Antibody Fv design against a Roseivivax NlpC/P60 family protein

The target is an NlpC/P60 family protein from an unclassified Roseivivax, possibly a single domain: MQWSDEWIGLRYAEGARGPHAFDCLGLFIALQKARHGREIPDPACSIQQAVRRRVVAGMKASGDWLPVDRPEAGDALLFRVGRHAVHVGYCLGPRLMLHTEREGPGSVIEDFTFEPWRARLNGVFRFNA

The starting Fv, with its heavy (HC) and light (LC) chains each numbered sequentially: VH: EVQLVQSGAEVKKPGESLKISCKGSGYTLTVDHFHWVRQAPGQRLEWMGSIGLLYGETAYNQKFKDRFVFSLDTSVSTAYLQISSLKAEDTAVYYCARDHQSSLRYWGQGTTVTVSS VL: DIQMTQSPSSVSASVGDRVTITCSASQGDDDYLNWYQQKPGKAPKLLIYHADDLQSGVPSRFSGSGSGTDFTLTISSLQPEDFATYYCQYSTSDIGTFGGGTKLEIK

Structure prediction before any mutation:
Amino acid sequence: MQWSDEWIGLRYAEGARGPHAFDCLGLFIALQKARHGREIPDPACSIQQAVRRRVVAGMKASGDWLPVDRPEAGDALLFRVGRHAVHVGYCLGPRLMLHTEREGPGSVIEDFTFEPWRARLNGVFRFNA
Amino acid sequence: EVQLVQSGAEVKKPGESLKISCKGSGYTLTVDHFHWVRQAPGQRLEWMGSIGLLYGETAYNQKFKDRFVFSLDTSVSTAYLQISSLKAEDTAVYYCARDHQSSLRYWGQGTTVTVSS
Amino acid sequence: DIQMTQSPSSVSASVGDRVTITCSASQGDDDYLNWYQQKPGKAPKLLIYHADDLQSGVPSRFSGSGSGTDFTLTISSLQPEDFATYYCQYSTSDIGTFGGGTKLEIK
Repeated sequence: MQWSDEWIGLRYAEGARGPHAFDCLGLFIALQKARHGREIPDPACSIQQAVRRRVVAGMKASGDWLPVDRPEAGDALLFRVGRHAVHVGYCLGPRLMLHTEREGPGSVIEDFTFEPWRARLNGVFRFNA
Repeated sequence: EVQLVQSGAEVKKPGESLKISCKGSGYTLTVDHFHWVRQAPGQRLEWMGSIGLLYGETAYNQKFKDRFVFSLDTSVSTAYLQISSLKAEDTAVYYCARDHQSSLRYWGQGTTVTVSS
Repeated sequence: DIQMTQSPSSVSASVGDRVTITCSASQGDDDYLNWYQQKPGKAPKLLIYHADDLQSGVPSRFSGSGSGTDFTLTISSLQPEDFATYYCQYSTSDIGTFGGGTKLEIK
């Protein structure tokens, strides 16, 4: 049985934290809680605003998320999209992620080793606990 | 800090073979590829192709499909370019590069190859 | 196949001038358009990636722009150390085509 099936096709809404809609950060936070029991600090804003408020930089500096070279299930996939947009996906394995984006069909599984997601991938981070 | 160190200059005769190494160090992602770029004397940069770490997957510029072979030794973080049946026209500087976000972010110092009688 | 047309092939300018170099690609996508600087005897250096993102350590007088298939590298106030050849590149996982280059000479 694929646990991820219940997380596919969920609606996108900026800043949303569920259960009816998520943005990329909201979906990532919800998955970390549901799959790992992790309580990720929620800035209650878009990932763009979290970056501007230095929340993401603070999490990296705390040592809670460590950069890794080989993606594994549960990792954070950090992307740059277009000019300055930031995006996060939940890693399902060496090739697949579960994520949602504003212009997309809702939450979906995609292969981040293919274009355009390969070109956008800025880093892979693993929870350190 | 990402660094790419290439093997030293080569002087060869037509018909011989050579193998250029490119040893990488520093943090890089497994989805990022190694690339080979050629520059003949006074000429433009010429993309030869790439090789990925995940499956050893190669992509070649059609011009370089015949006598040029890319390979990897991931145990020592090293990419190789092998050129067989060398010709005078293979005289060039050969660069390796490592991409990130589909840009050639890190470059080796280049390996000068001279093929002459 | 991707066709890359870079112009001009050379330009001569003075310190302090604004310099503009253009690149036309047969396919347009900001994610794949890069700019490089190369000085004689040296490896190329990444300046701009994804059409308009400035690489770390590159001076802010360099900028990239473009839409569709037409892209531009601008140097807002030319400095003596900008004396080099510049290349655009369209790069994906299986394509890496460079433009023909623009040689920038300082008067």

Every structure and every effect on binding here is a computational prediction, not a measurement.

Trial 1. HC L29Y replaces a CDR-H1 leucine that packs against the target's L121 and V124. It is flagged as probably binding far more loosely than the starting design, which remains the baseline. The model cannot place the variant reliably. This hydrophobic spot may be too small for a ring with a polar tip.

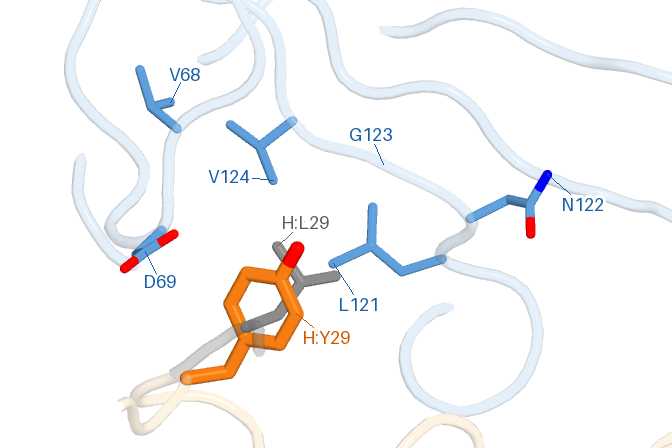
HC L29Y near target L121 and V124, with the old side chain gray, the new one orange and target residues blue, as in all close-ups. These views use one predicted model apiece and draw its polar contacts as dashes; the text goes by what most predictions agree on, which may be fewer bonds.

Trial 2. HC L29D + HC Y55D + LC Y32H changes the same leucine, a tyrosine resting on target R95, and a tyrosine that hydrogen-bonds to target E115 and packs against E115 and A119. Per the model, binding drops sharply, and the baseline stays. No dependable pose emerges. Burying a carboxylate against L121 and V124 is a plausible cost, though the three mutations are not separated.

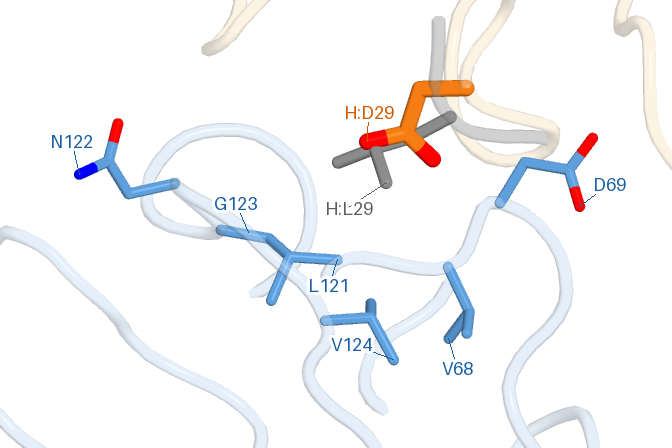
HC L29D near target L121 and V124, overlaid on the earlier design's pose.

Trial 3. HC T30V + HC S102R + LC S93D alters three hydrogen-bonding residues. HC T30 bonds to the target's D69 backbone through both side chain and backbone, and touches R70. HC S102 bonds to target R118 and touches A119, while LC S93 bonds to target E115 through its backbone and touches R118. This sequence is predicted to bind about as tightly as the baseline and is not adopted. HC V30 keeps the backbone bond. HC R102 forms a salt bridge with E115 but sits near the like-charged R118, and LC D93 brings negative charge close to E115. Gains and losses may cancel.

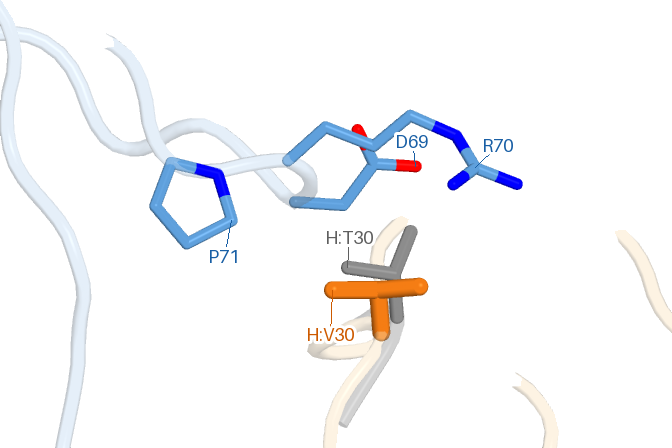
HC T30V with target D69, R70 and P71.

Trial 4. LC D53R reverses the charge of a CDR-L2 aspartate that forms a salt bridge with target R80. The variant is a much weaker predicted binder, so the baseline holds. Its placement is uncertain, but an arginine facing R80, with target R83 nearby, probably turns attraction into repulsion.

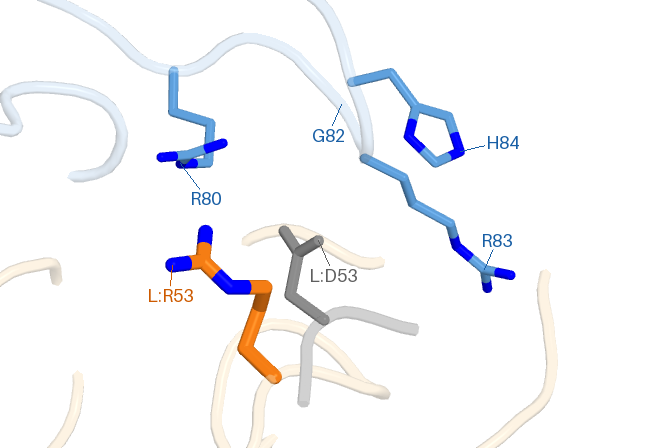
LC D53R with target R80 and R83.

Trial 5. HC T28N + HC D32K + HC S102G changes two residues that only graze target D69 and R118, respectively, and the serine bonded to R118. The set is flagged as probably far looser and is dropped. The model settles on no clear arrangement. A lysine near R118 and the lost serine hydroxyl are both possible causes.

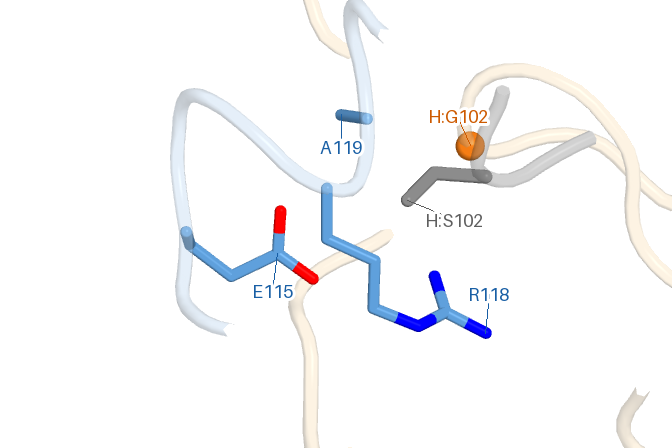
HC S102G near target E115, R118 and A119, overlaid on the earlier design's pose.

Trial 6. HC Y55D, now alone, replaces the CDR-H2 tyrosine lying against target R95. Modelled binding moves upward, and this becomes the baseline. HC D55 forms a salt bridge with R95, HC L54 shifts from target T113 onto R95, and HC S102 gains a hydrogen bond to target E115. Charge pairing seems to suit this arginine better than aromatic packing, which also points to the other two mutations as the trouble in trial 2.

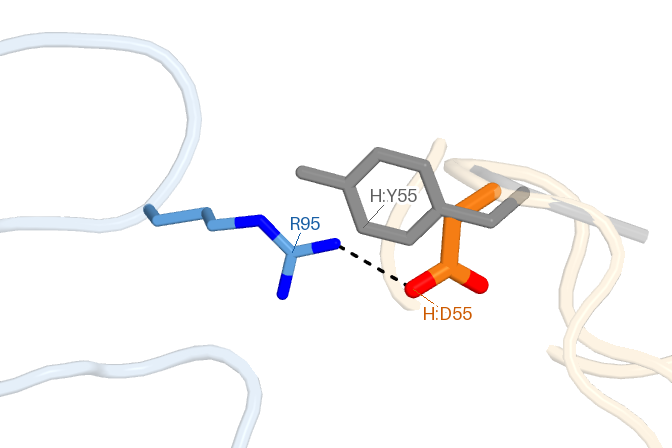
HC Y55D with target R95.

Trial 7. HC D32Q neutralizes an aspartate in marginal contact with target R118. The sequence is expected to bind much more loosely, leaving the baseline unchanged. HC Q32 still just brushes R118, while HC Q101 loses packing against target L121 and HC S102 loses its bond to E115. These small shifts do not readily explain so large a drop.

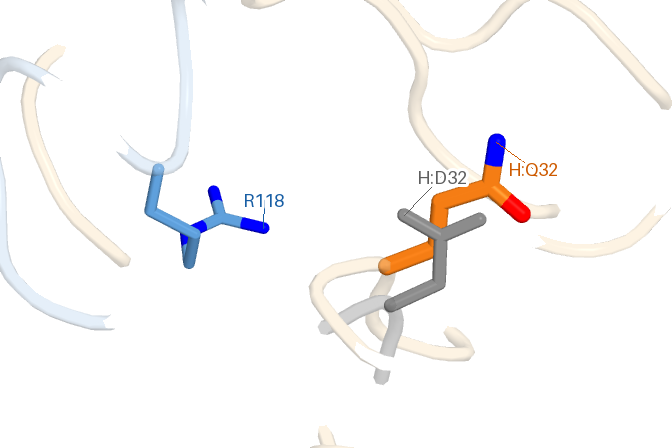
HC D32Q with target R118.

Trial 8. HC D32Q + LC D31E + LC D52E repeats that mutation and lengthens two aspartates: LC D31, salt-bridged to target R120, and LC D52, packed against target R83. This variant is a stronger predicted binder, and all three mutations enter the baseline. LC E31 keeps the salt bridge and adds packing against R120, while LC E52 only skims R83. Given trial 7, the LC pair more than offsets HC D32Q. Glutamate's extra reach toward R120 may be the reason, but neither LC mutation is tested alone.

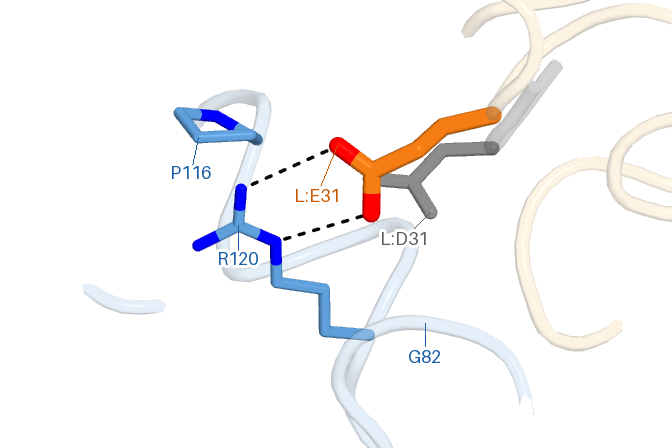
LC D31E with target G82, P116 and R120.

Trial 9. HC Y27V + HC V31I + HC Q101K changes a tyrosine that packs along target P67, V68 and D69 and bonds to the V68 backbone, a valine nestled among target F112, T113 and L121, and a glutamine touching target A119. The combination is flagged as probably looser and is set aside. HC V27 loses nearly all contact, whereas HC I31 adds packing against R118. HC K101 reaches target L121 and N122 but puts positive charge near R80. That repulsion may contribute, although no single cause is isolated.

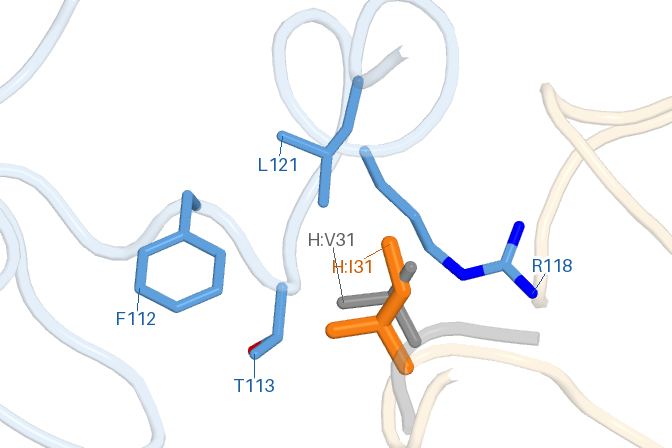
HC V31I with target F112, T113, R118 and L121.

Trial 10. HC H100S + HC Q101L + HC S102F rewrites three CDR-H3 residues. The histidine touches target N122, the other two touch A119, and the serine also bonds to E115 and R118. Computed binding falls steeply, so the baseline stands. No trustworthy pose results. Greasy side chains may be a poor match for this highly charged stretch of the target.

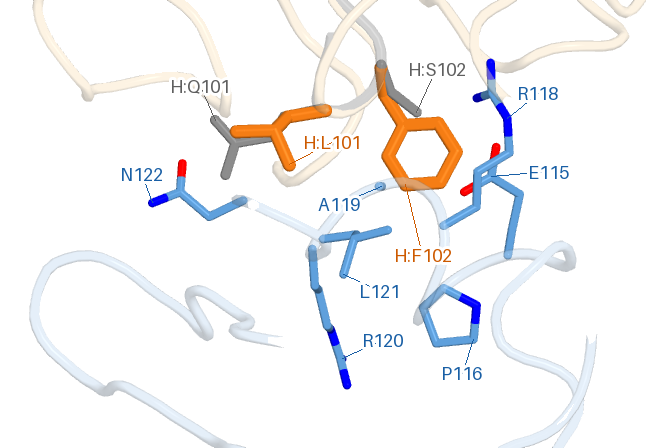
HC Q101L + HC S102F near target E115, R118, A119 and N122, overlaid on the earlier design's pose.

Trial 11. LC Y32L replaces the CDR-L1 tyrosine that packs against target E115 and A119. The sequence is predicted to bind far more loosely and is not kept. LC L32 makes no lasting contact, and neighboring LC E31 loses both its packing and its salt bridge with R120. The tyrosine probably covers the target's short helix and steadies its own loop in a way smaller side chains cannot.

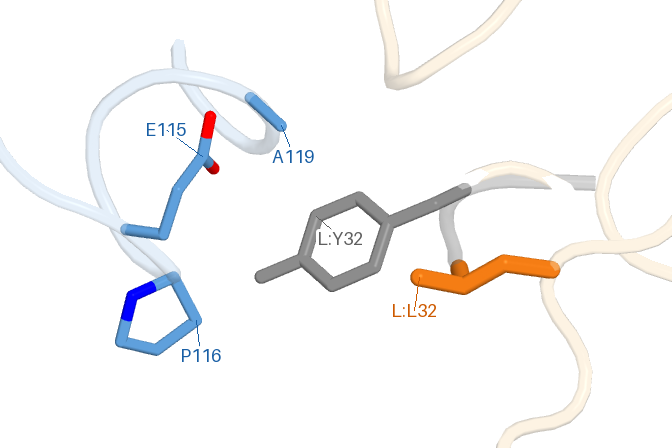
LC Y32L with target E115, P116 and A119.

Trial 12. HC T30S + HC L54W + HC S102A changes the threonine beside target D69 and R70, the leucine against R95, and the serine bonded to E115 and R118. The variant is a much weaker binder in the model, and the baseline is retained. With no credible pose to inspect, crowding by the tryptophan and loss of the serine's hydrogen bonds are only candidate explanations.

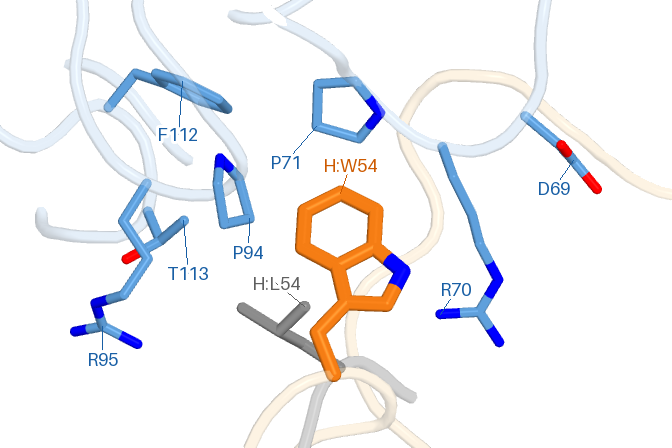
HC L54W near target P94, R95, F112 and T113.

Trial 13. HC Q32D + HC L54Y + LC E31Y restores the aspartate at the edge of target R118, and replaces the leucine on R95 and the glutamate paired with R120. It is flagged as probably much looser and is discarded. HC D32 remains peripheral, and HC Y54 moves from R95 to target P94. LC Y31 packs against target V81, G82 and R120 and bonds to the G82 backbone, but cannot form the salt bridge. The new aromatic contacts apparently do not repay what is lost at the two arginines.

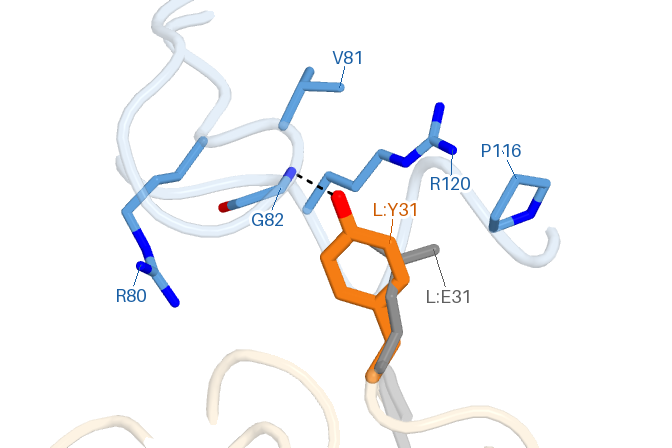
LC E31Y with target V81, G82 and R120.

Trial 14. HC Y27W + HC T30S + HC S103P changes the tyrosine along target P67 to D69, the threonine at D69 and R70, and a CDR-H3 serine with no persistent target contact. Per the model, binding rises, and all three join the baseline. HC W27 only grazes D69, HC S30 keeps the threonine's contacts, and HC P103 stays off the target. Nearby, HC T28 gains a hydrogen bond to D69, HC L29 packs against L121, and HC V31 against R118, while a few contacts elsewhere lapse. The benefit may be indirect, through a reseated CDR-H1 or a stiffer CDR-H3. The old tyrosine's contacts appear dispensable.

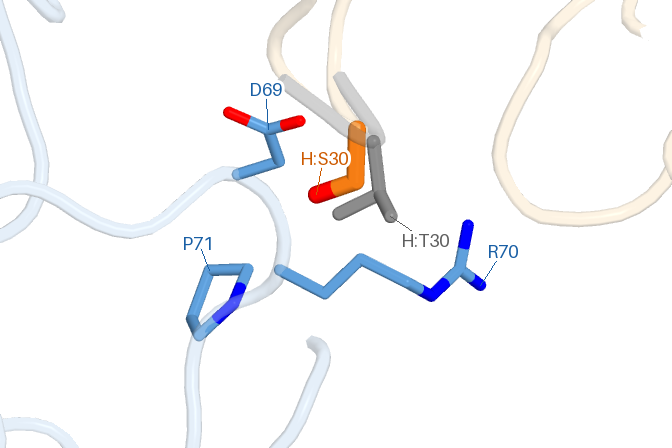
HC T30S with target D69, R70 and P71.

Trial 15. HC S30T reverts the serine that bonds backbone to backbone with target D69 and touches R70. The sequence binds with essentially unchanged predicted tightness, so the serine stays. Threonine makes the same contacts. This suggests the gain in trial 14 comes from HC Y27W, HC S103P or both.

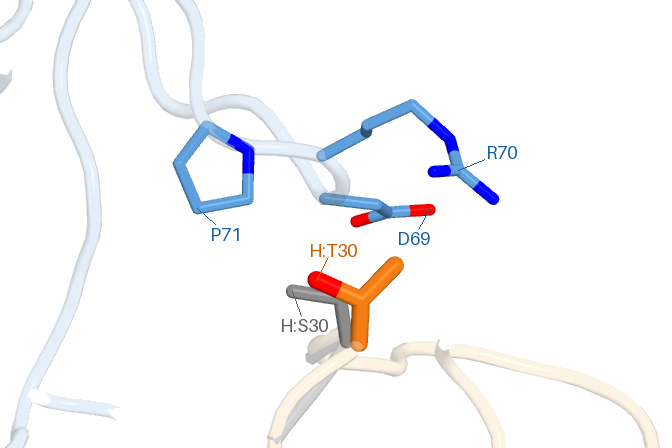
HC S30T with target D69, R70 and P71.

Trial 16. HC S30N + HC H100V + LC S93Q changes that serine again, a histidine lightly touching target L121 and N122, and the serine contacting E115 and R118. The variant is a weaker predicted binder and does not replace the baseline. HC N30 loses the backbone bond to D69, HC T28 loses its D69 bond too, and HC V100 makes no stable contact. LC Q93 adds packing against E115. Loosening around D69 is a plausible cause, though the mutations are not separated.

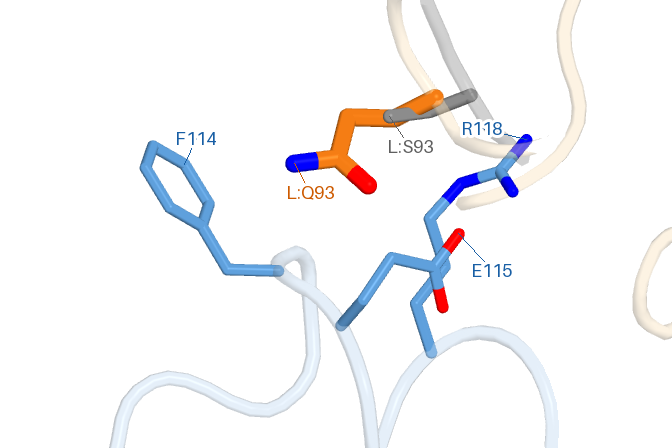
LC S93Q with target F114, E115 and R118.

The best design is the trial 14 baseline, carrying HC Y27W + HC T30S + HC D32Q + HC Y55D + HC S103P + LC D31E + LC D52E. It has a confidently modelled interface and is predicted to bind far better than the start. Its sequence: VH: EVQLVQSGAEVKKPGESLKISCKGSGWTLSVQHFHWVRQAPGQRLEWMGSIGLLDGETAYNQKFKDRFVFSLDTSVSTAYLQISSLKAEDTAVYYCARDHQSPLRYWGQGTTVTVSS VL: DIQMTQSPSSVSASVGDRVTITCSASQGDDEYLNWYQQKPGKAPKLLIYHAEDLQSGVPSRFSGSGSGTDFTLTISSLQPEDFATYYCQYSTSDIGTFGGGTKLEIK

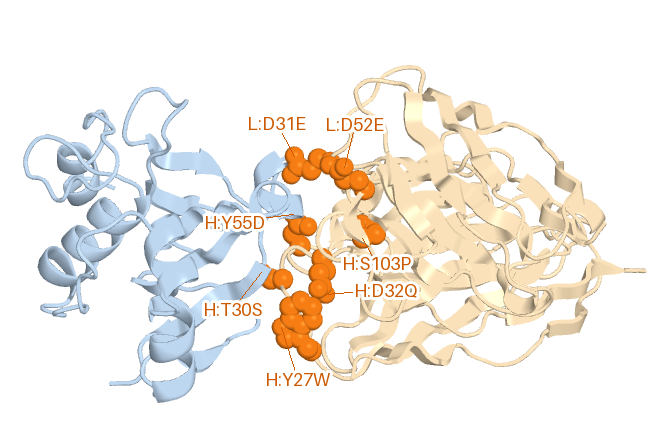
The final complex, with the target pale blue, the binder pale orange and side chains that differ from the start as orange spheres.

Against this target, the predictions favor acidic side chains facing its arginines: HC D55 at R95, HC D99 at R118, LC E31 at R120, and LC D53 at R80 and R83. They favor aliphatic residues at HC 29 and HC 31 against the target's F112, L121 and V124, and tyrosine at LC 32 over E115 and A119. At HC 30, serine and threonine serve equally, both preserving the backbone bond to target D69.

The predictions disfavor arginine at LC 53, tyrosine at HC 29 and leucine at LC 32, each tested alone. HC D32Q is also unfavorable alone and is carried only with the two LC glutamates. More tentatively, since the evidence comes from combinations, they argue against aspartate at HC 29, large aromatics at HC 54, nonpolar residues at HC 102, and giving up the acid at LC 31.